Side-chain swaps in a nanobody designed against a Bacteroidota endonuclease

The target is an endonuclease from Bacteroidota, possibly a single domain of it: MDIFVYILFSIKDDDRFEFGFASDLETRIKAHNQGLSPLTKNFRPWKLFATKKVETRSQAAIMVKDLRRMKSKDGMVIYMLQNDFVVSKE

The starting binder is a nanobody, numbered sequentially rather than by an antibody scheme: EVQLVESGGGLVQPGGSLRLSCTASGMIEDMTFQGWYRQAPGNQRELAATINNRGKTYYADSVKGRFTISRDKNTVYLQMNSLKPEDTAVYYCHLLTIGRGGRYDEYWGQGTQVTVSS

Modelled complex:
């Protein structure tokens, strides 16, 4: 089963990022952009910034926790570069 | 369009030194990270070192204390000291730019072989 850790950025506020994981990225991003999550609806639209494929939900949860602990955009970017995230083209 | 011009690399004995350089043509003033990934045969590519446009640096644990990354405007240098056979890899200059509205661009050099062998 493919599991993706994702990083989204808000087009409304480009210093705002969201982190999560899903097996169906397209559906998850659509849900955020349809306003189905109270934490993300006010900063729509969201765009995919980077992803990392992982083997287990436990690995994904650890990476999301690590990302949420970053206190700066610099720290987040360094984390994604360290962990071979794929930056989305577009 | 940004282009990366790499130089340096080559064959060196264990304990030796090399200096890599990478010049980015084009001006990008928002957030940038420029540095090197390296890839040994049969391995996944890994980030060896990077530096952002404010001087913040990152080093992989395997190179800390031996590699020093520095920046002079659009040119980034990687000083590699106390080289070991396990540093043998192709080193790819890498530039990530992050602009307004979440716009981002990623650029890669063609790669420079570094070989550490007696």

Every structure and outcome here is a computed prediction, and none comes from a laboratory measurement.

Step 1 is Gly99Tyr in the binder's CDR3, where the glycine only grazes target Asp14. The predicted consequence for complex formation is negligible. The tyrosine finds no lasting partner, so its ring apparently adds bulk without adding interface. The starting design remains the incumbent, the best design so far, on which each step is built.

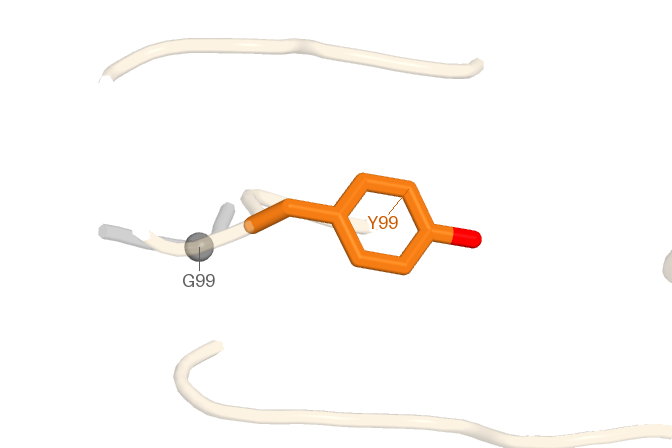
Gly99Tyr, with no target residue near enough to draw; close-ups show the old side chain in gray, the new in orange and target residues in blue. Here and below, any dashes link polar atoms that lie close in one sampled model; a bond that most other predictions lack is treated as absent in the text.

Step 2 is Phe33Met+Tyr104Asp. In CDR1, Phe33 rests against Asp74, Val77, Ile78 and Leu81 of a target helix. In CDR3, Tyr104 lies on target Phe49, Val87 and Ser88 and hydrogen-bonds to the Ser88 backbone. Judged against the incumbent, the variant's modelled hold is far looser. No reliable binding arrangement emerges. Two aromatic rings leave largely nonpolar surfaces at once, and either loss could be responsible.

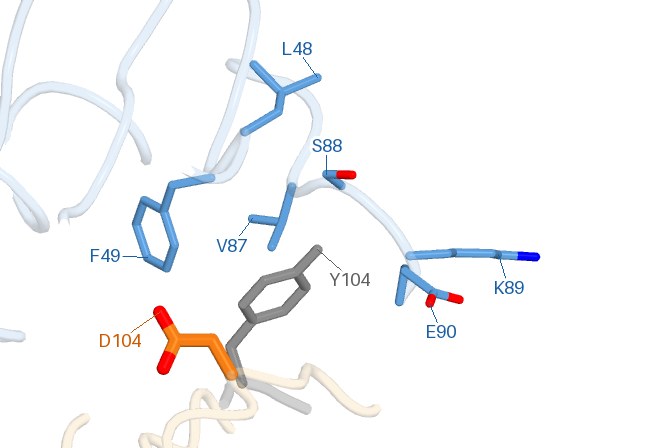
Tyr104Asp, laid onto the earlier pose, near target Phe49, Val87 and Ser88.

Step 3, Phe33Leu+Gly99Asn, replaces the same ring on the target helix and the glycine that skims target Asp14. Predicted engagement is greatly reduced, and the binder cannot be placed with confidence. Since position 99 has already accepted tyrosine, suspicion falls on position 33, though the pair cannot prove it.

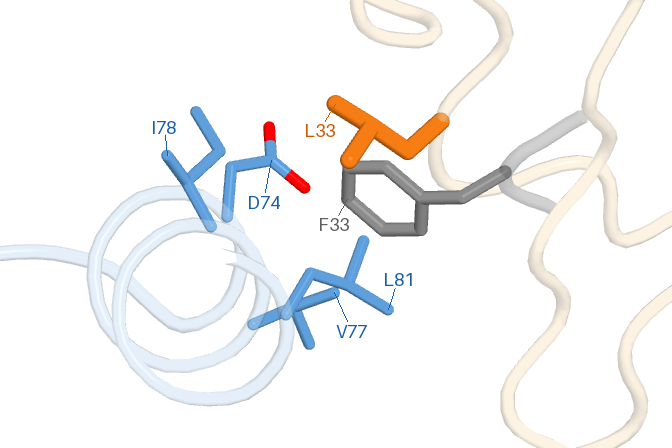
Phe33Leu beside target Asp74, Val77, Ile78 and Leu81.

Step 4 makes Phe33Leu alone, removing the ring from target Asp74, Val77, Ile78 and Leu81. The swap severely weakens computed binding, again leaving no trustworthy pose. This change is therefore sufficient to explain the previous result. Leucine is hydrophobic too, so the helix probably needs the breadth and flat shape of the ring.

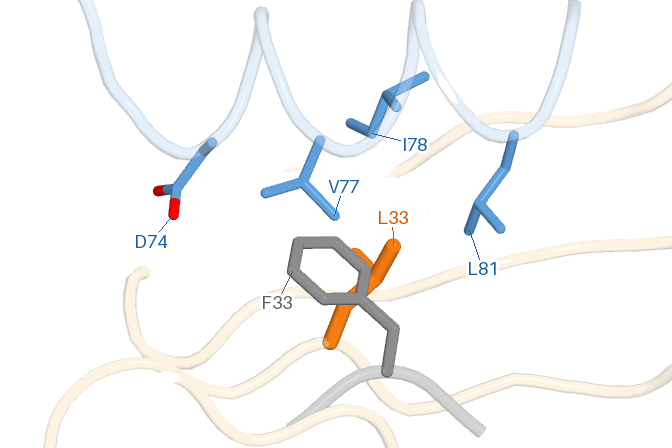
Phe33Leu as a single swap, with target Asp74, Val77, Ile78 and Leu81.

Step 5 is Phe33Leu+Leu96Glu, which alters the helix-facing ring and a CDR3 leucine touching target Val87. With both introduced, much looser binding is expected. The complex has no well-defined geometry. A carboxylate should suit a valine neighbour poorly, but Phe33Leu does this much alone, so the glutamate's effect is unreadable.

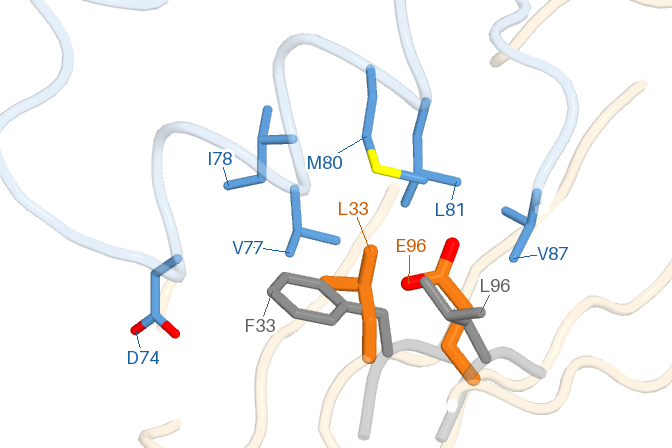
Phe33Leu+Leu96Glu, laid onto the earlier pose, with target Val77, Ile78, Leu81 and Val87.

Step 6 is Gly99Tyr+Gly101Tyr. Binder Gly99 brushes target Asp14, and Gly101 hydrogen-bonds to it through the backbone. The pair makes no appreciable difference to predicted complex formation. Tyr99 again lacks a partner, while Tyr101 trades the hydrogen bond for packing on target Ile11. Binder Leu47 reaches target Gln82 and Tyr104 bonds to the Val87 backbone, but Leu96 leaves Val87 and Tyr104 leaves Phe49. Gains and losses seem to cancel, and neither swap is kept.

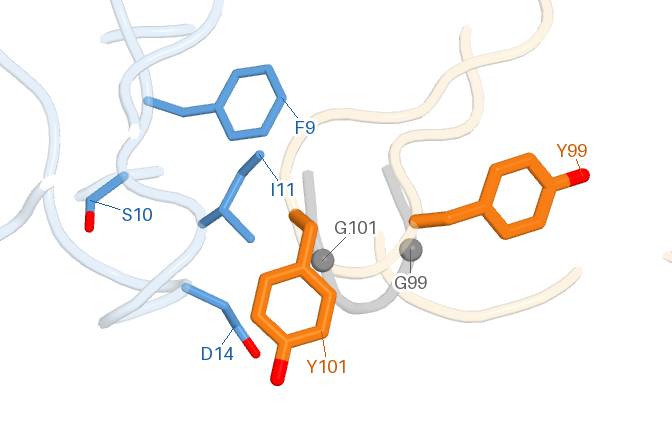
Gly99Tyr+Gly101Tyr near target Phe9, Ser10, Ile11 and Asp14.

Step 7 is His94Ile+Tyr104Arg. Binder His94 hardly reaches target Leu81, and Tyr104 covers target Phe49, Val87 and Ser88. The modelled hold is neither firmer nor looser, so the incumbent stays. Ile94 packs against Leu81, while Arg104 lies along target Phe9, Phe49 and Val87 and hydrogen-bonds to Ser88 and the Leu48 backbone. These additions may be offset by the arginine's closeness to positively charged target Lys47 and by the lost salt bridge between binder Arg54 and target Asp74.

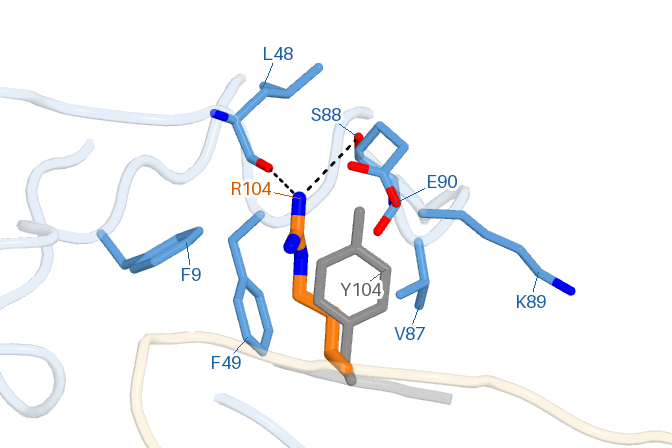
Tyr104Arg among target Phe9, Leu48, Phe49, Val87 and Ser88.

Step 8, Phe33Pro, returns to the binder ring that spans the target helix from Asp74 to Leu81. Computed engagement falls far below the incumbent's, with no dependable pose. Proline covers much less surface and also constrains the backbone. As with leucine, the likely problem is the missing aromatic face.

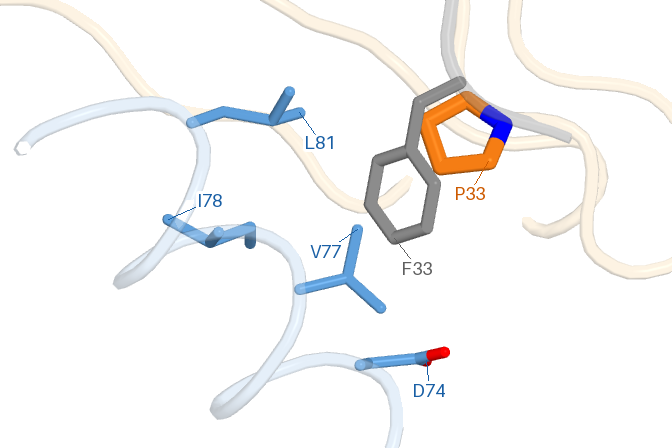
Phe33Pro, laid onto the earlier pose, with target Asp74, Val77, Ile78 and Leu81.

Step 9 is Ile98Pro in CDR3, where the isoleucine sits against target Phe49 and Val77. The swap sharply weakens predicted binding, and the binder's placement becomes uncertain. Proline probably gives up the nonpolar reach that links the target's strand and helix, and it may also distort the loop.

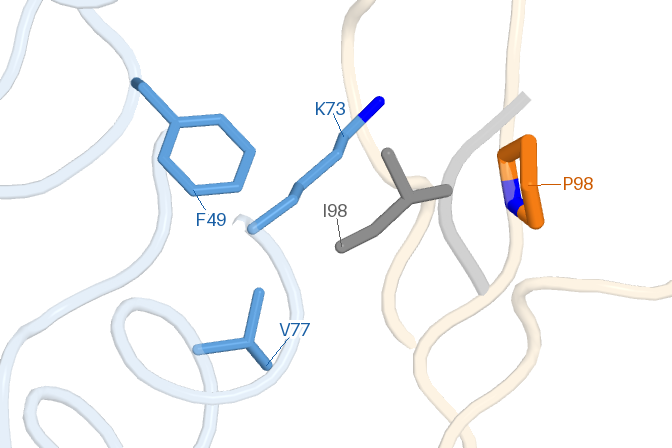
Ile98Pro near target Phe49, Lys73 and Val77.

Step 10 is Met31Tyr in CDR1, where the methionine touches target Lys73. With this swap, tighter binding is expected, and the variant becomes the incumbent. Tyr31 packs on both Lys73 and Asp74 and hydrogen-bonds to the side chain and backbone of Asp74. A ring carrying a hydroxyl plausibly suits this spot because it offers both packing surface and a polar partner.

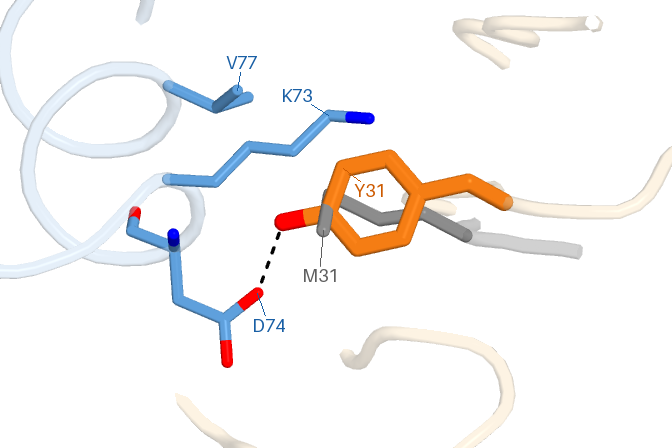
Met31Tyr beside target Lys73, Asp74 and Val77.

Step 11 is Tyr31Arg+Arg100Tyr, replacing that tyrosine on target Lys73 and Asp74 and a CDR3 arginine resting on target Asp14. The predicted consequence for complex formation is a loss. Arg31 forms a salt bridge with Asp74 but brings positive charge close to Lys73, and Tyr100 holds no consistent contact. Binder Arg45 also loses its salt bridge to target Asp84, and Lys56 leaves target Ile78. Either swap could account for the decline.

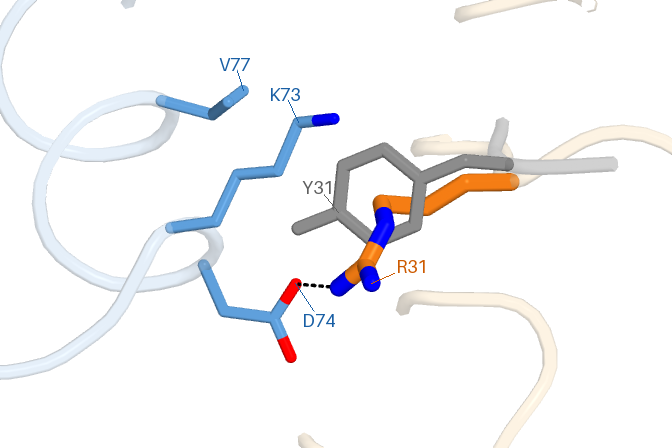
Tyr31Arg beside target Lys73, Asp74 and Val77.

Step 12 is Lys56Glu in CDR2, where the lysine lies across target Asp74 and Ile78. Against the incumbent, the modelled hold is looser. The glutamate loses that packing and places a negative charge near Asp74, making repulsion the likely cause.

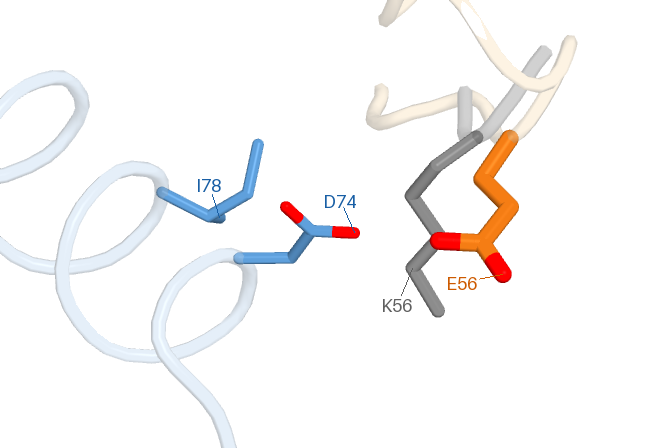
Lys56Glu with target Asp74 and Ile78.

Step 13 is Ile98Gln. In the incumbent, this binder isoleucine contacts target Phe9, Phe49 and Lys73. Predicted engagement is reduced. Glutamine only skims Phe49 and Lys73, binder Tyr37 and Leu47 lose their contacts with target Leu81, and the bridge from binder Arg45 to target Asp84 disappears. Together with the proline result, this suggests that the site prefers a substantial nonpolar side chain.

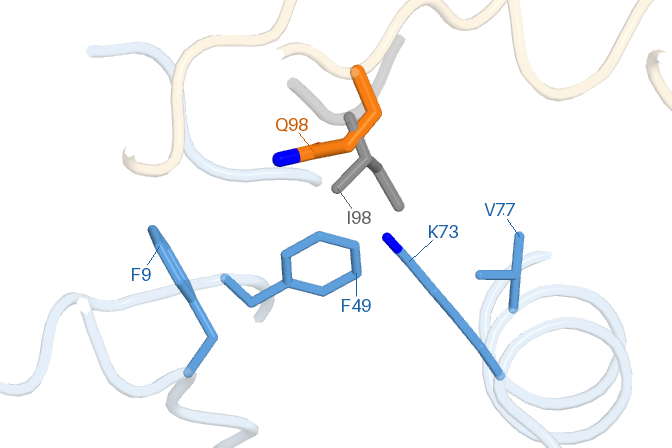
Ile98Gln among target Phe9, Phe49, Lys73 and Val77.

Step 14 is Gly101Leu+Gly102Met. These CDR3 glycines make backbone hydrogen bonds to target Asp14 and Lys47, respectively. The pair strengthens computed binding and is carried forward. Leu101 keeps the Asp14 bond and packs on target Phe9, Ile11 and Asp14, while Met102 settles against Phe9, Phe17, Phe49 and Lys73. The pose shifts: binder Leu96 moves from target Val87 to Leu81, and the polar links from binder Tyr37 and Arg45 are lost. Covering the target's aromatic cluster probably outweighs those losses, although the two swaps cannot be credited separately.

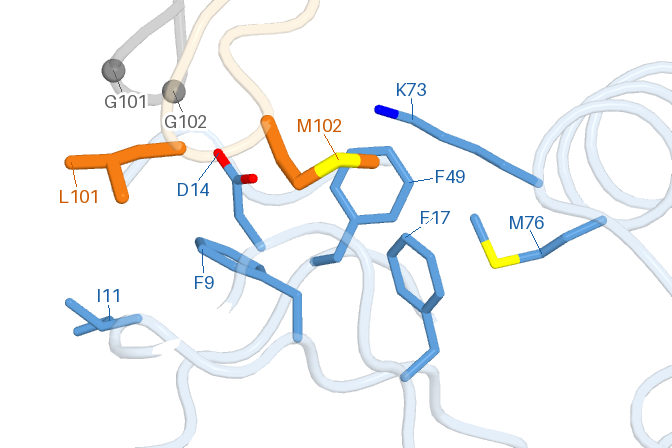
Gly101Leu+Gly102Met, with the old binder laid onto the new pose, near target Phe9, Ile11, Asp14, Phe17 and Phe49.

Step 15 is Lys56Glu+Leu96Phe. Binder Lys56 now touches target Asp74, and Leu96 touches target Leu81. With both swaps, much looser binding is expected. Phe96 spreads over target Val77, Leu81 and Val87, but Glu56 again sits near the negative charge of Asp74. Binder Leu101 leaves target Phe9, and Tyr104 exchanges Phe49 for Lys89. Given step 12, the glutamate is the likelier culprit, though that may not explain the whole drop.

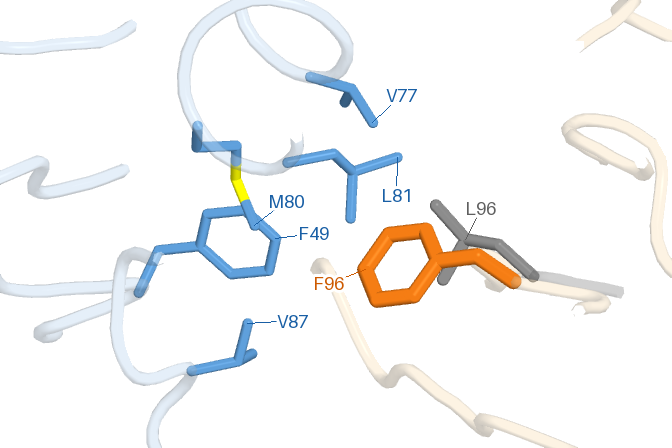
Leu96Phe among target Val77, Met80, Leu81 and Val87.

Step 16 is Asn52Ser+Leu96Phe. In CDR2, Asn52 hydrogen-bonds to target Asp74, while Leu96 rests on target Leu81. The predicted consequence for complex formation is a gain, and both swaps join the incumbent. Ser52 preserves the hydrogen bond, and Phe96 covers target Val77, Met80, Leu81 and Val87. Binder Arg54 and Lys56 gain packing on target Asp74 and Gly75, although Leu101 loses Phe9 and Tyr104 loses Phe49. The smaller serine may let CDR2 approach more closely, or the ring may fill the nonpolar patch better; the pair does not distinguish these explanations.

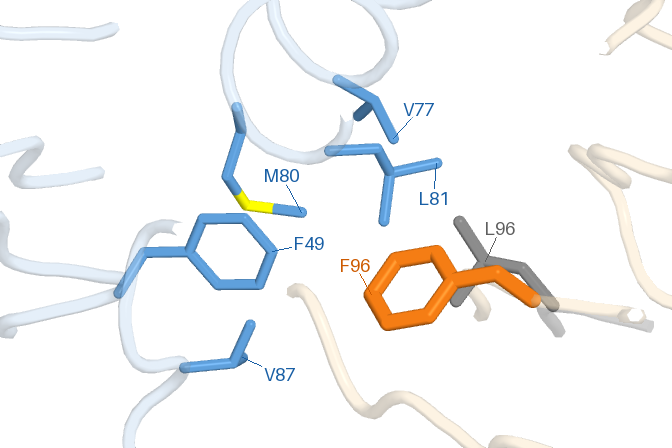
Leu96Phe in the Ser52 variant, with target Val77, Met80, Leu81 and Val87.

Step 17 is Phe96Ile, removing the binder ring from target Val77, Met80, Leu81 and Val87. The modelled hold is essentially unchanged, and Phe96 stays. Isoleucine reaches only Leu81. Binder Tyr31 and Tyr58 regain hydrogen bonds to target Asp74 and Gln82, while Ser52 and Arg54 lose contacts with Asp74, and Leu47 with Leu81. The ring's broader coverage thus appears dispensable, which cautions against crediting it with the preceding gain.

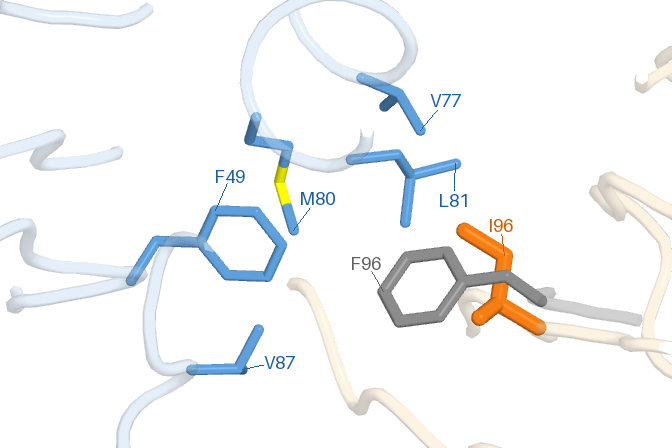
Phe96Ile among target Val77, Met80, Leu81 and Val87.

Step 18 is Arg54Asp+Tyr104Phe. Binder Arg54 lies against target Asp74, and Tyr104 against target Val87. Computed engagement is far below the incumbent's. Asp54 puts another carboxylate beside Asp74, whereas Phe104 keeps Val87 and adds Phe49. Binder Tyr31 and Tyr58 gain hydrogen bonds, but packing on target Lys73, Gly75 and Ile11 is lost. Repulsion, as inferred at position 56, is the most plausible cause, although neither swap is tested alone.

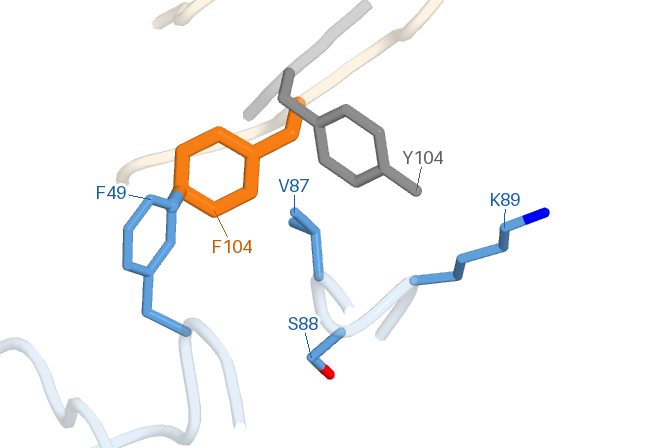
Tyr104Phe near target Phe49, Val87, Ser88 and Lys89.

Step 19 is Tyr58Gly+Tyr104Thr. In CDR2, Tyr58 packs on target Ile78 and Gln82, while Tyr104 touches target Val87. The pair strengthens predicted binding and is retained. Gly58 scarcely meets the helix, but the backbone of neighbouring binder Tyr59 now hydrogen-bonds to Gln82. Thr104 contacts both Phe49 and Val87, and binder Leu101 leaves target Ile11. Removing two bulky rings may allow a closer fit, but the contacts do not fully explain the gain or assign it to either swap.

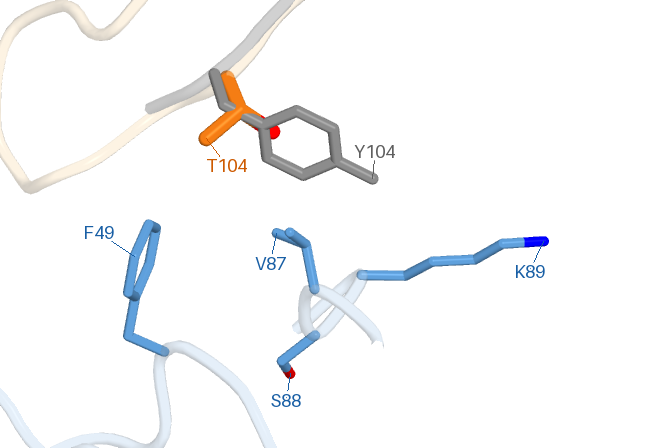
Tyr104Thr near target Phe49, Val87, Ser88 and Lys89.

This variant is the best overall, with a confidently modelled interface and far better predicted binding than the start. It carries Met31Tyr+Asn52Ser+Tyr58Gly+Leu96Phe+Gly101Leu+Gly102Met+Tyr104Thr.

The final sequence is: EVQLVESGGGLVQPGGSLRLSCTASGMIEDYTFQGWYRQAPGNQRELAATISNRGKTGYADSVKGRFTISRDKNTVYLQMNSLKPEDTAVYYCHLFTIGRLMRTDEYWGQGTQVTVSS

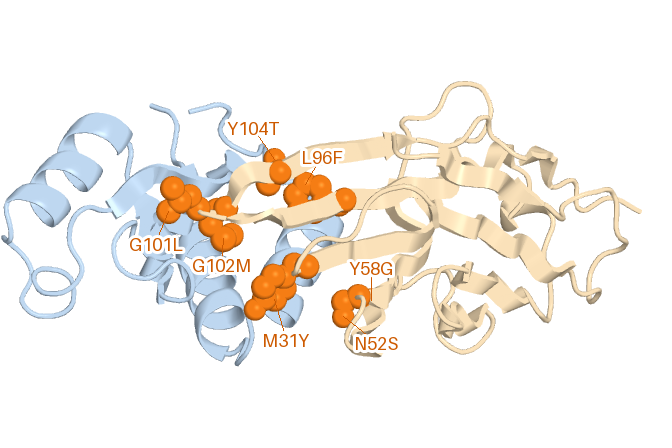
The whole final complex, with the target in pale blue, the binder in pale orange and side chains that differ from the start as orange spheres.

For this target, the predictions favor nonpolar coverage of the helix at Val77, Ile78 and Leu81 and of the aromatic cluster of Phe9, Phe17 and Phe49. Binder Phe33 and Ile98 are best preserved, since every replacement tried fares worse. Position 96 suits a hydrophobic side chain, with phenylalanine and isoleucine comparable. Leucine and methionine at 101 and 102 are favored as a pair, with Met102 against the aromatic cluster and the Leu101 backbone bonded to target Asp14. Around target Asp74, the favored binder residues are tyrosine at 31, a hydrogen-bond donor such as serine at 52, and positive side chains at 54 and 56.

The predictions disfavor acidic residues near target Asp74, smaller side chains at binder position 33, and proline or glutamine at 98. Size alone brings no predicted benefit: tyrosine at 99 adds nothing, and the tyrosines at 58 and 104 can together give way to glycine and threonine with a gain.